Biochemist: The target is an antibiotic biosynthesis monooxygenase from Gimesia: MQETRKTPCYAVIFTSTQTDTQQGYTEMAARMQELAQQQPGFIRMESVRSPEGKGITISYWQDLPSIRGWKENPEHQEAQRLGKQKWYRDFTIEIAKIESVSHFPQD

The starting binder is a nanobody: EVKLVESGGGLVQPGGSLRLSCAASGSISIFYYIGWYRQTPGKQRDLVADILGSGSTNYGDSVKGRFTISRDNTKNTVYLQMNSLKPEDTAVYYCYGESFFGLGYWGQGTQVTVSS

Modelled complex:
Amino acid sequence: MQETRKTPCYAVIFTSTQTDTQQGYTEMAARMQELAQQQPGFIRMESVRSPEGKGITISYWQDLPSIRGWKENPEHQEAQRLGKQKWYRDFTIEIAKIESVSHFPQD
Amino acid sequence: EVKLVESGGGLVQPGGSLRLSCAASGSISIFYYIGWYRQTPGKQRDLVADILGSGSTNYGDSVKGRFTISRDNTKNTVYLQMNSLKPEDTAVYYCYGESFFGLGYWGQGTQVTVSS
Repeated sequence: MQETRKTPCYAVIFTSTQTDTQQGYTEMAARMQELAQQQPGFIRMESVRSPEGKGITISYWQDLPSIRGWKENPEHQEAQRLGKQKWYRDFTIEIAKIESVSHFPQD
Repeated sequence: EVKLVESGGGLVQPGGSLRLSCAASGSISIFYYIGWYRQTPGKQRDLVADILGSGSTNYGDSVKGRFTISRDNTKNTVYLQMNSLKPEDTAVYYCYGESFFGLGYWGQGTQVTVSS
């Protein structure tokens, strides 16, 4: 397989519940995906959201300094501030180290 | 382990001033976000003011022009200067920080009472 899938070292797991106020969210989420892809150490990101507003976004990073670099980005910080003010009723952030990876049907 | 500890609360007359302090037991610079929130009985915690790692500040509508948030990295402390206090500002004030590694920390809270 080509290098389209790296073995990630760390995952940042963001679980949230949306508020009723969602103006501007889609545009900011698209911008954040674009910015994250430019960050040193970024591997990939996946996101899903239920119709009821429960969402899970997982980003994958080579190391902890890479995650710190992403959190230092000023546009990311403003997006997170807006999330606390407008878009999220609550959220949980978990950082996990990936110990192994297996793929079906093949690596 | 990093802790956030609030201080500076107390009883003050309307029109008075207080300065709250949020001191980190480690380096305050590990936080990309520090915010002051306040809570009255039976209500959710409301944003009062916050400051980002970039230095950018934001304020709740009811406190704009009266409160100022600032950070002193040499003292590992974030301050909330509260001027022109009103009875409506009576609440428990909490410091909340989010670290660059995704962990959130709440302080224990400090009571502010504005009463004649």

Where do they meet?

Structural biologist: On a mostly helical surface of the target, rich in positive side chains: Arg68, Lys71, Arg81 and Lys84. Glutamates and glutamines lie among them, while Leu64, Ile67 and the strand residues Phe91, Ile93 and Ile95 offer nonpolar surface. Numbering is sequential along each chain, not by an antibody scheme. All structures and outcomes here are computed predictions, with no experimental confirmation.

Biochemist: Binder Asn58 rests against target Arg81, and Tyr96 grazes target Lys84. Would N58D with Y96K make binding worse or better?

Structural biologist: Worse, by prediction, so the starting design remains the running best. The mutant has no reliable pose. Lys96 may be repelled by target Lys84, but the two effects cannot be separated.

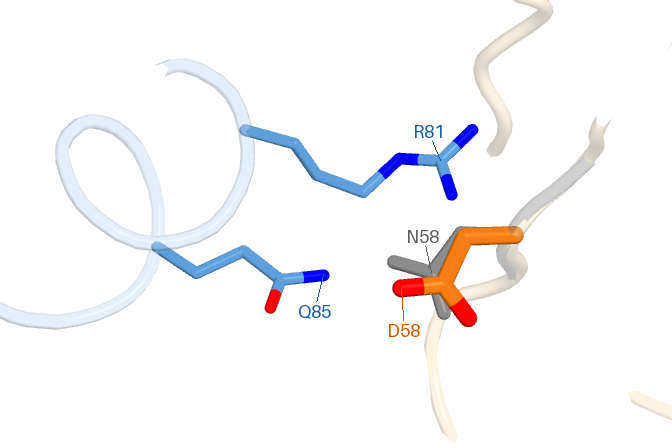
N58D overlaid on the earlier pose near target Arg81 and Gln85, with the old side chain gray, the new one orange and target residues blue. Dashes in these pictures mark polar contacts in a single prediction; only those that persist from model to model count as bonds in the text.

Biochemist: Binder Thr57 skims target Arg81, and Glu98 forms a salt bridge with target Lys84. What is expected of T57W with E98F?

Structural biologist: Probably diminished binding, so neither is kept. The pose is uncertain, but phenylalanine cannot form that salt bridge, a likely cost.

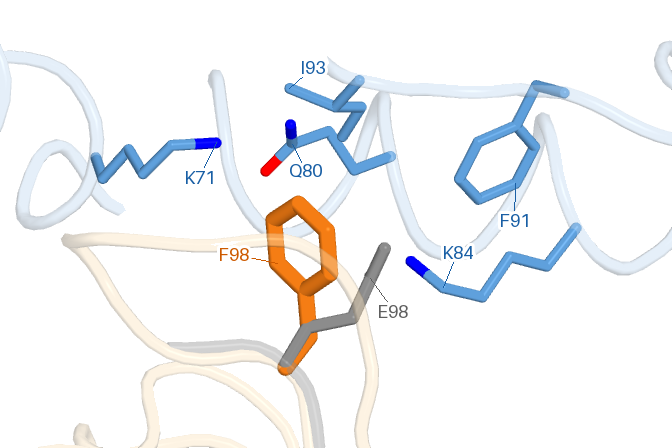
E98F overlaid on the earlier pose, among target Lys71, Gln80, Lys84, Phe91 and Ile93.

Biochemist: Binder Tyr32 touches target Lys71, Gln77 and Gln80, hydrogen-bonding to the last. How does Y32F with T57I compare with the running best?

Structural biologist: It probably matches it, and is not kept. Phe32 packs only against target Lys71, and Ile57 hardly reaches target Arg81. The hydroxyl's bond seems dispensable in this design.

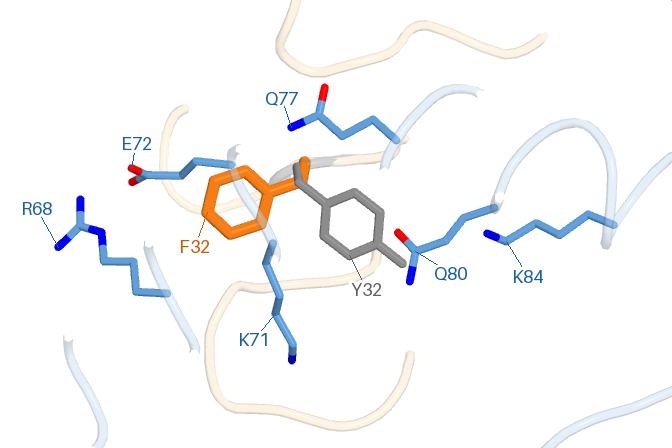
Y32F beside target Lys71, Gln77 and Gln80.

Biochemist: Binder Gly53 brushes target Gln77, while Leu103 has no steady contact. Would G53Q with L103Q hurt or help?

Structural biologist: Help, the prediction says, making this the running best. Neither glutamine adds a firm contact, though binder Tyr32 and Asn58 gain hydrogen bonds to target Lys84 and Gln85, respectively. The benefit may be indirect.

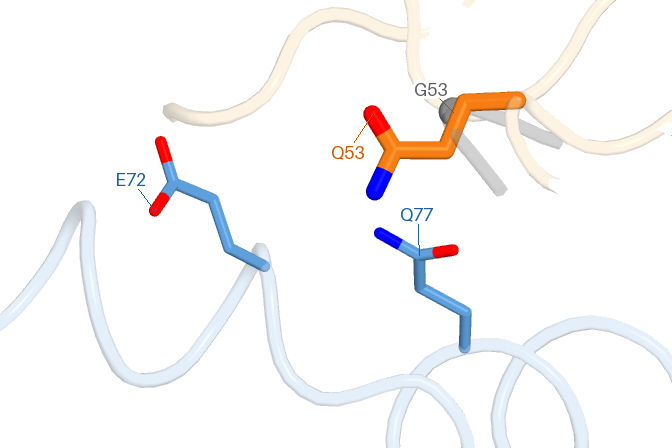
G53Q near target Glu72 and Gln77.

Biochemist: Binder Tyr32 now hydrogen-bonds to target Gln80 and Lys84, Ser56 to target Glu78 and Arg81, and Glu98 pairs with target Lys71 and Lys84. What should Y32L, S56K and E98Q do together?

Structural biologist: Probably weaken binding greatly, so they are dropped. No convincing pose emerges. Removing an acid and adding a lysine plausibly suits this positive surface poorly, and leucine lacks the tyrosine's hydroxyl.

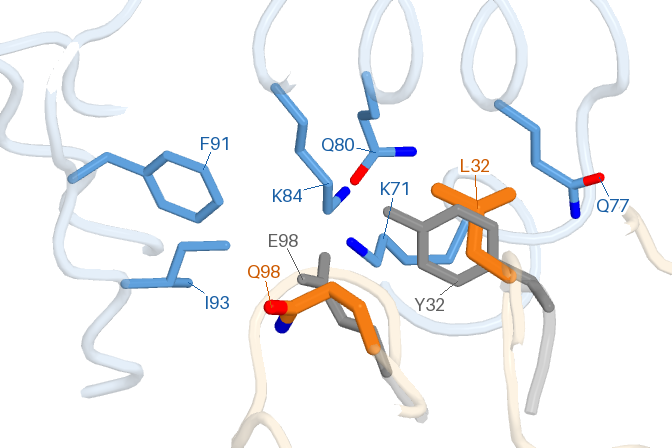
Y32L and E98Q overlaid on the earlier pose, near target Lys71, Gln77, Gln80 and Lys84.

Biochemist: Binder Asn58 touches target Arg81 and hydrogen-bonds to Gln85; Phe100 lies against target Arg68, Lys71 and Glu72. How does N58L with F100E compare?

Structural biologist: It probably falls far short of the running best, which stands. The mutant cannot be placed confidently. Losing a hydrogen bond and aromatic packing together may be too costly here.

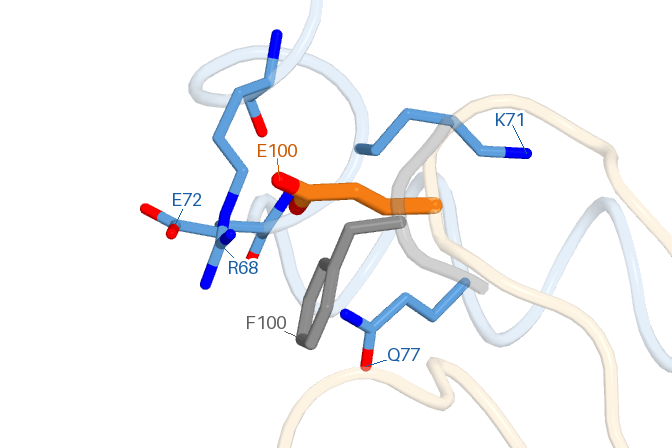
F100E overlaid on the earlier pose, near target Arg68, Lys71 and Glu72.

Biochemist: Binder Ser99 has no steady contact. Would S99D with F100E, replacing that same ring, be worse or better?

Structural biologist: Better, as modelled, and it becomes the running best. Glu100 packs against target Arg68, and Asp99 grazes target Lys71. Binder Tyr32 trades its hydrogen bonds for one to target Glu72, and Gln53 gains one to target Gln77. The acids probably complement the nearby positive charge, though neither forms a salt bridge. Since F100E also appears in the previous mutant, its company seems to matter.

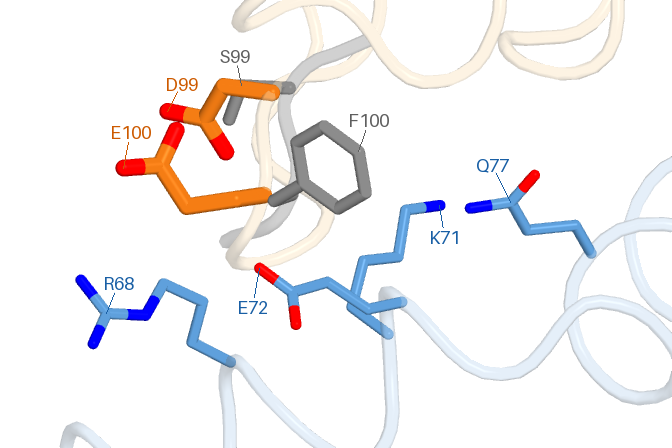
F100E and S99D near target Arg68, Lys71 and Glu72.

Biochemist: Binder Tyr32 now sits against target Lys71 and Glu72, while Asn58 still meets target Arg81 and Gln85. What is the expected outcome of Y32N with N58M?

Structural biologist: Probably much weaker binding, so neither stays. There is no dependable pose. Asparagine may be too short to replace the tyrosine, and methionine gives up the amide that bonds to target Gln85.

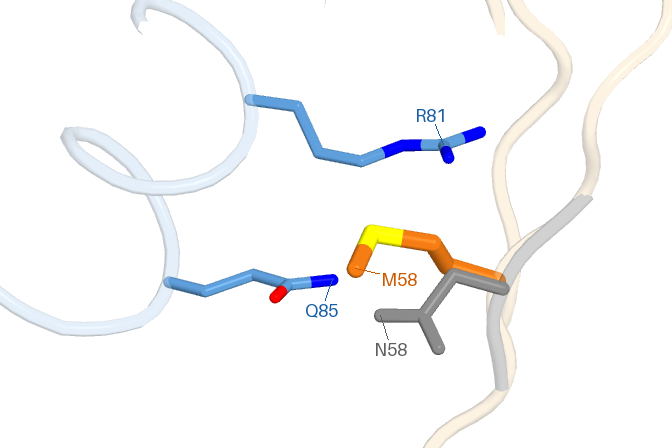
N58M overlaid on the earlier pose, beside target Arg81 and Gln85.

Biochemist: Binder Ile30 and Ile34 make no steady target contact. How do I30S and I34V fare with N58L, replacing that same asparagine?

Structural biologist: The mutant probably outperforms the running best, and replaces it. Ser30 and Val34 stay off the target; Leu58 leans on target Arg81 without the bond to Gln85. These contacts don't explain the gain, but Asn58 is apparently replaceable.

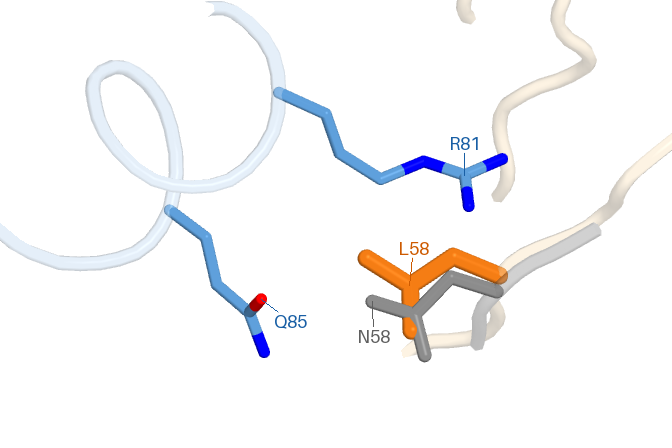
N58L beside target Arg81 and Gln85.

Biochemist: Binder Leu52 packs against target Glu78 and Arg81, and Glu100 against target Arg68. Would L52Q with E100D weaken or strengthen binding?

Structural biologist: Weaken it sharply, by prediction, so both are discarded. The pose is unresolved. Glutamine may cover the target side chains' carbon stems less well than leucine, and aspartate has less reach than glutamate.

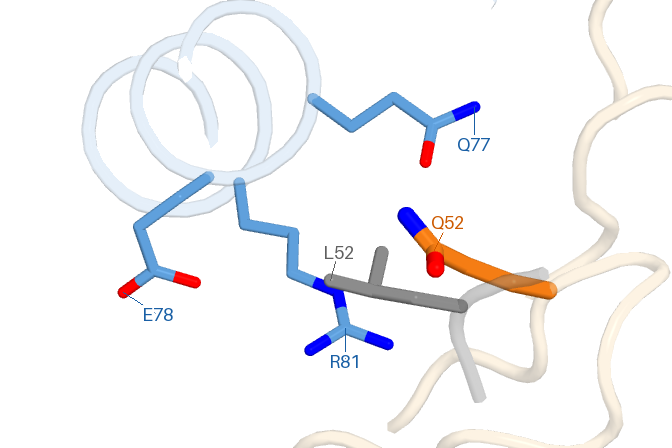
L52Q near target Gln77, Glu78 and Arg81.

Biochemist: Binder Asp99 brushes target Lys71, next to Glu100 on target Arg68. What is expected from reverting them with D99S and E100F?

Structural biologist: Probably greatly diminished binding, so the acids stay. Phe100 regains target Lys71 and Glu72, but binder Tyr32 switches from target Glu72 back to Gln80 and Lys84. Binder Gln103 also loses a hydrogen bond it has acquired to the backbone of target Ile93. The acidic pair appears more valuable than the ring's broader packing.

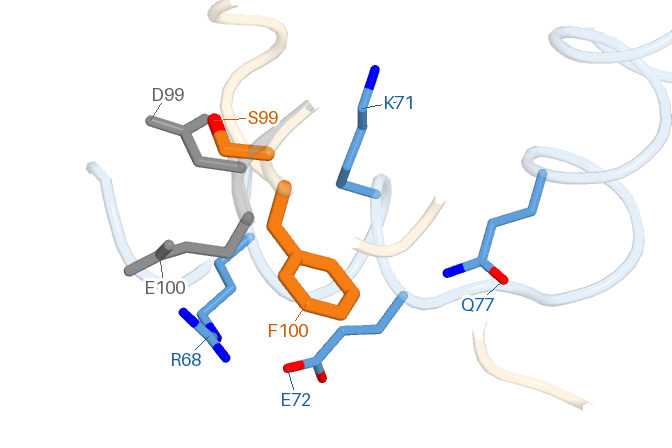
E100F and D99S near target Arg68, Lys71 and Glu72.

Biochemist: Binder Tyr32 hydrogen-bonds to target Glu72, and Gly102 lightly touches target Lys71 and Ile93. How does Y32Q with G102Y measure up?

Structural biologist: It probably underperforms the running best, and is set aside. Gln32 touches target Lys71 and Glu72 without the hydrogen bond. Tyr102 packs against target Lys71 and Ile93, but binder Gln103 loses its bond to the target backbone. Those losses may outweigh the added contacts.

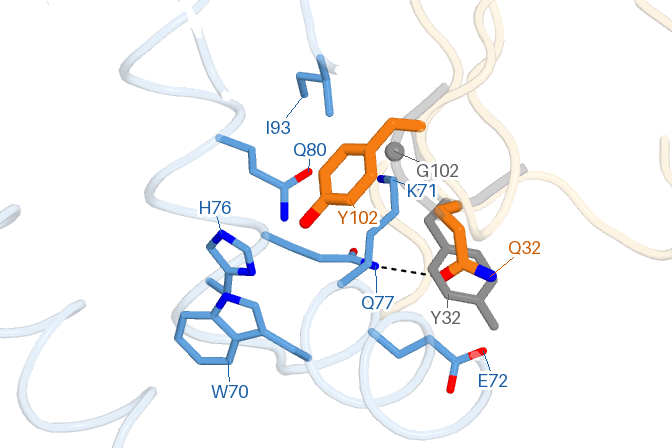
Y32Q and G102Y near target Lys71, Glu72 and Ile93.

Biochemist: Binder Thr57 only skims target Arg81. Would T57S with G102N, at that same glycine, be worse or better?

Structural biologist: Far worse in the prediction, so neither is kept. Ser57 changes little, while Asn102 hydrogen-bonds to target Lys71 and Gln80 and packs against Ile93. Yet binder Gln103 again loses its bond. Both replacements suggest that glycine's small size or flexibility lets the loop meet the target strand.

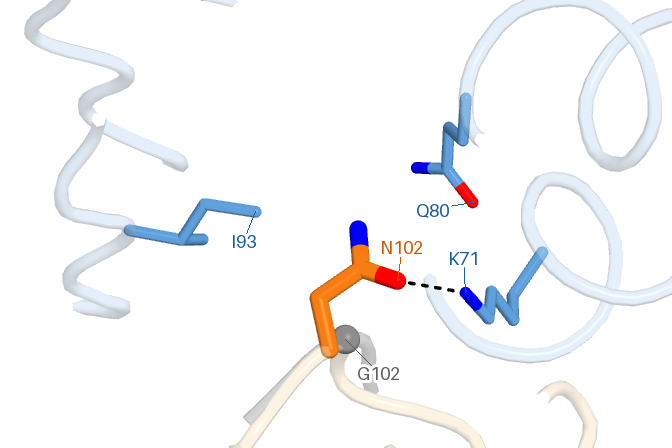
G102N among target Lys71, Gln80 and Ile93.

Biochemist: Binder Phe31 has no steady contact, whereas Phe101 covers target Leu64, Ile67, Arg68 and Ile95. What should F31L with F101L do?

Structural biologist: Probably improve binding, giving a new running best. Leu31 stays off the target, and Leu101 keeps all those partners except Leu64. A smaller nonpolar side chain may fit this patch well, though either mutation could supply the gain.

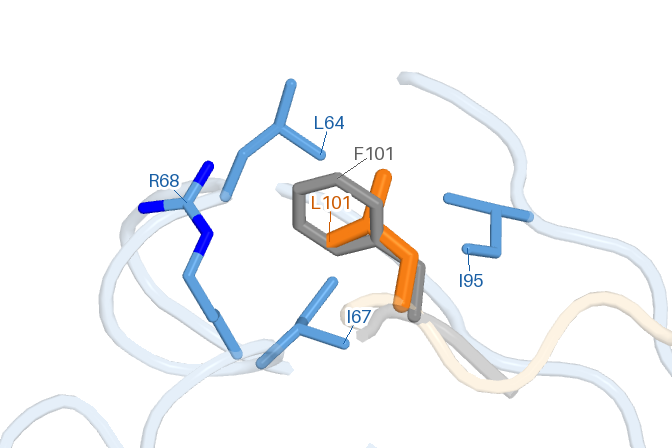
F101L near target Leu64, Ile67, Arg68 and Ile95.

Biochemist: Binder Asp50 forms a salt bridge with target Arg81, which binder Ile51 just grazes. Would D50A with I51V hurt or help?

Structural biologist: Hurt badly, as modelled, so the running best stands. No trustworthy pose results. The lost charge pair is the likelier cause, since I51V is conservative, but it is not isolated.

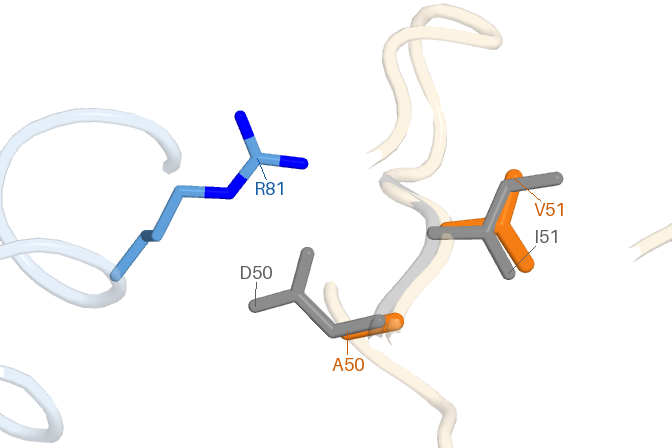
D50A and I51V overlaid on the earlier pose, beside target Arg81.

Biochemist: Binder Leu58 rests on that arginine, with Ile51 at its fringe. How does I51L with L58Y compare?

Structural biologist: It probably matches the running best, and is not adopted. Leu51 remains peripheral, and Tyr58 packs against target Gln85 instead, perhaps an even exchange.

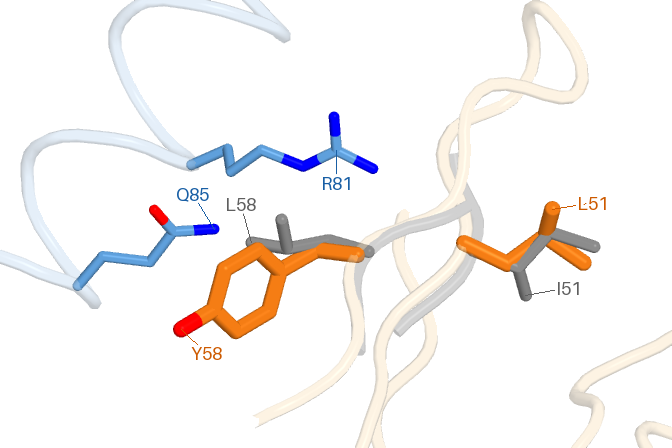
L58Y and I51L near target Arg81 and Gln85.

Biochemist: Binder Tyr32 still meets target Lys71 and Glu72, and Ile51 brushes target Arg81. What is expected of Y32L with I51F?

Structural biologist: Probably much poorer binding, so both are dropped. The placement is uncertain. Leucine cannot supply the hydrogen bond to target Glu72, and Phe51 may crowd the nanobody's own core.

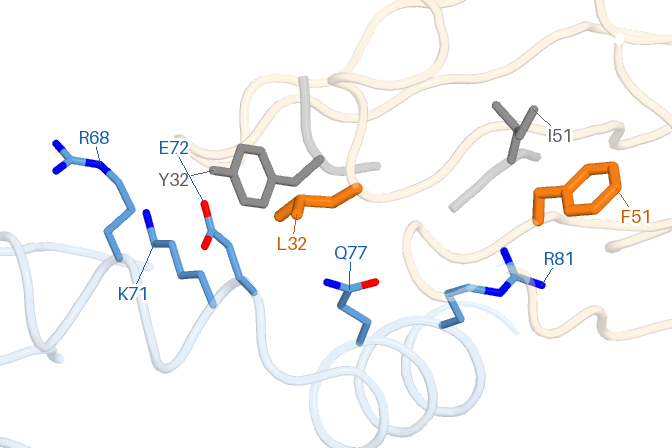
Y32L and I51F with target Lys71, Glu72 and Arg81.

Biochemist: Binder Glu100 touches target Arg68, Leu101 covers target Ile67, Arg68 and Ile95, and Tyr32 bonds to target Glu72. How do Y32F, E100R and L101K fare together?

Structural biologist: They probably fall far below the running best, and are not kept. With no credible pose, I can only infer that two positive side chains repel target Arg68, while lysine also suits the isoleucines poorly. The missing hydroxyl may contribute.

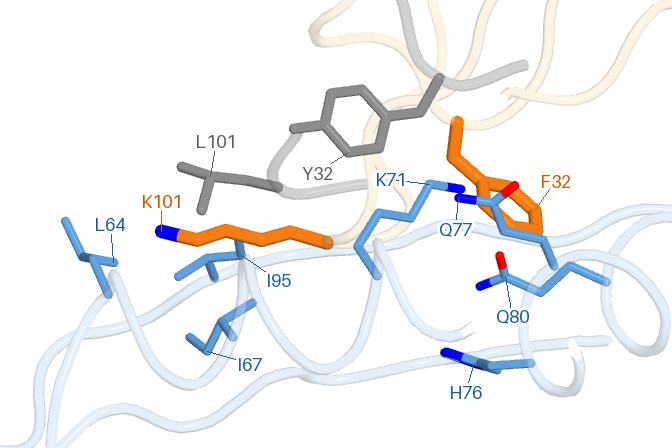
Y32F and L101K overlaid on the earlier pose, near target Leu64, Ile67, Lys71 and Ile95.

Biochemist: Which design is best overall?

Structural biologist: The one carrying I30S, F31L, I34V, G53Q, N58L, S99D, F100E, F101L and L103Q: EVKLVESGGGLVQPGGSLRLSCAASGSISSLYYVGWYRQTPGKQRDLVADILQSGSTLYGDSVKGRFTISRDNTKNTVYLQMNSLKPEDTAVYYCYGEDELGQGYWGQGTQVTVSS

It is predicted to bind far better than the starting nanobody, with a confidently modelled interface.

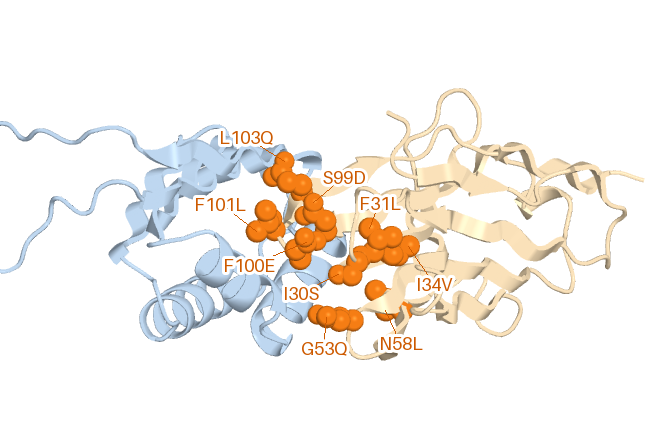
The whole final complex, with the target pale blue, the binder pale orange and side chains that differ from the start as orange spheres.

Biochemist: So what does this target want from a binder?

Structural biologist: The predictions favor acids facing its positive residues: binder Asp50 at target Arg81, Glu98 between target Lys71 and Lys84, and the Asp99 and Glu100 pair near target Lys71 and Arg68. They favor nonpolar packing from binder Leu52 on target Glu78 and Arg81, and from Leu101 on target Ile67 and Ile95; position 58 accepts leucine or tyrosine. Hydrogen bonds complete the interface, from binder Tyr32 to target Glu72, Gln53 to target Gln77, Ser56 to target Arg81 and Gln103 to the backbone of target Ile93.

They disfavor removing those acids, adding lysine or arginine at the interface, putting a nonaromatic residue at binder position 32, or enlarging Gly102. Because the mutations come in groups, each preference is an inference, and extra contacts alone do not ensure better predicted binding.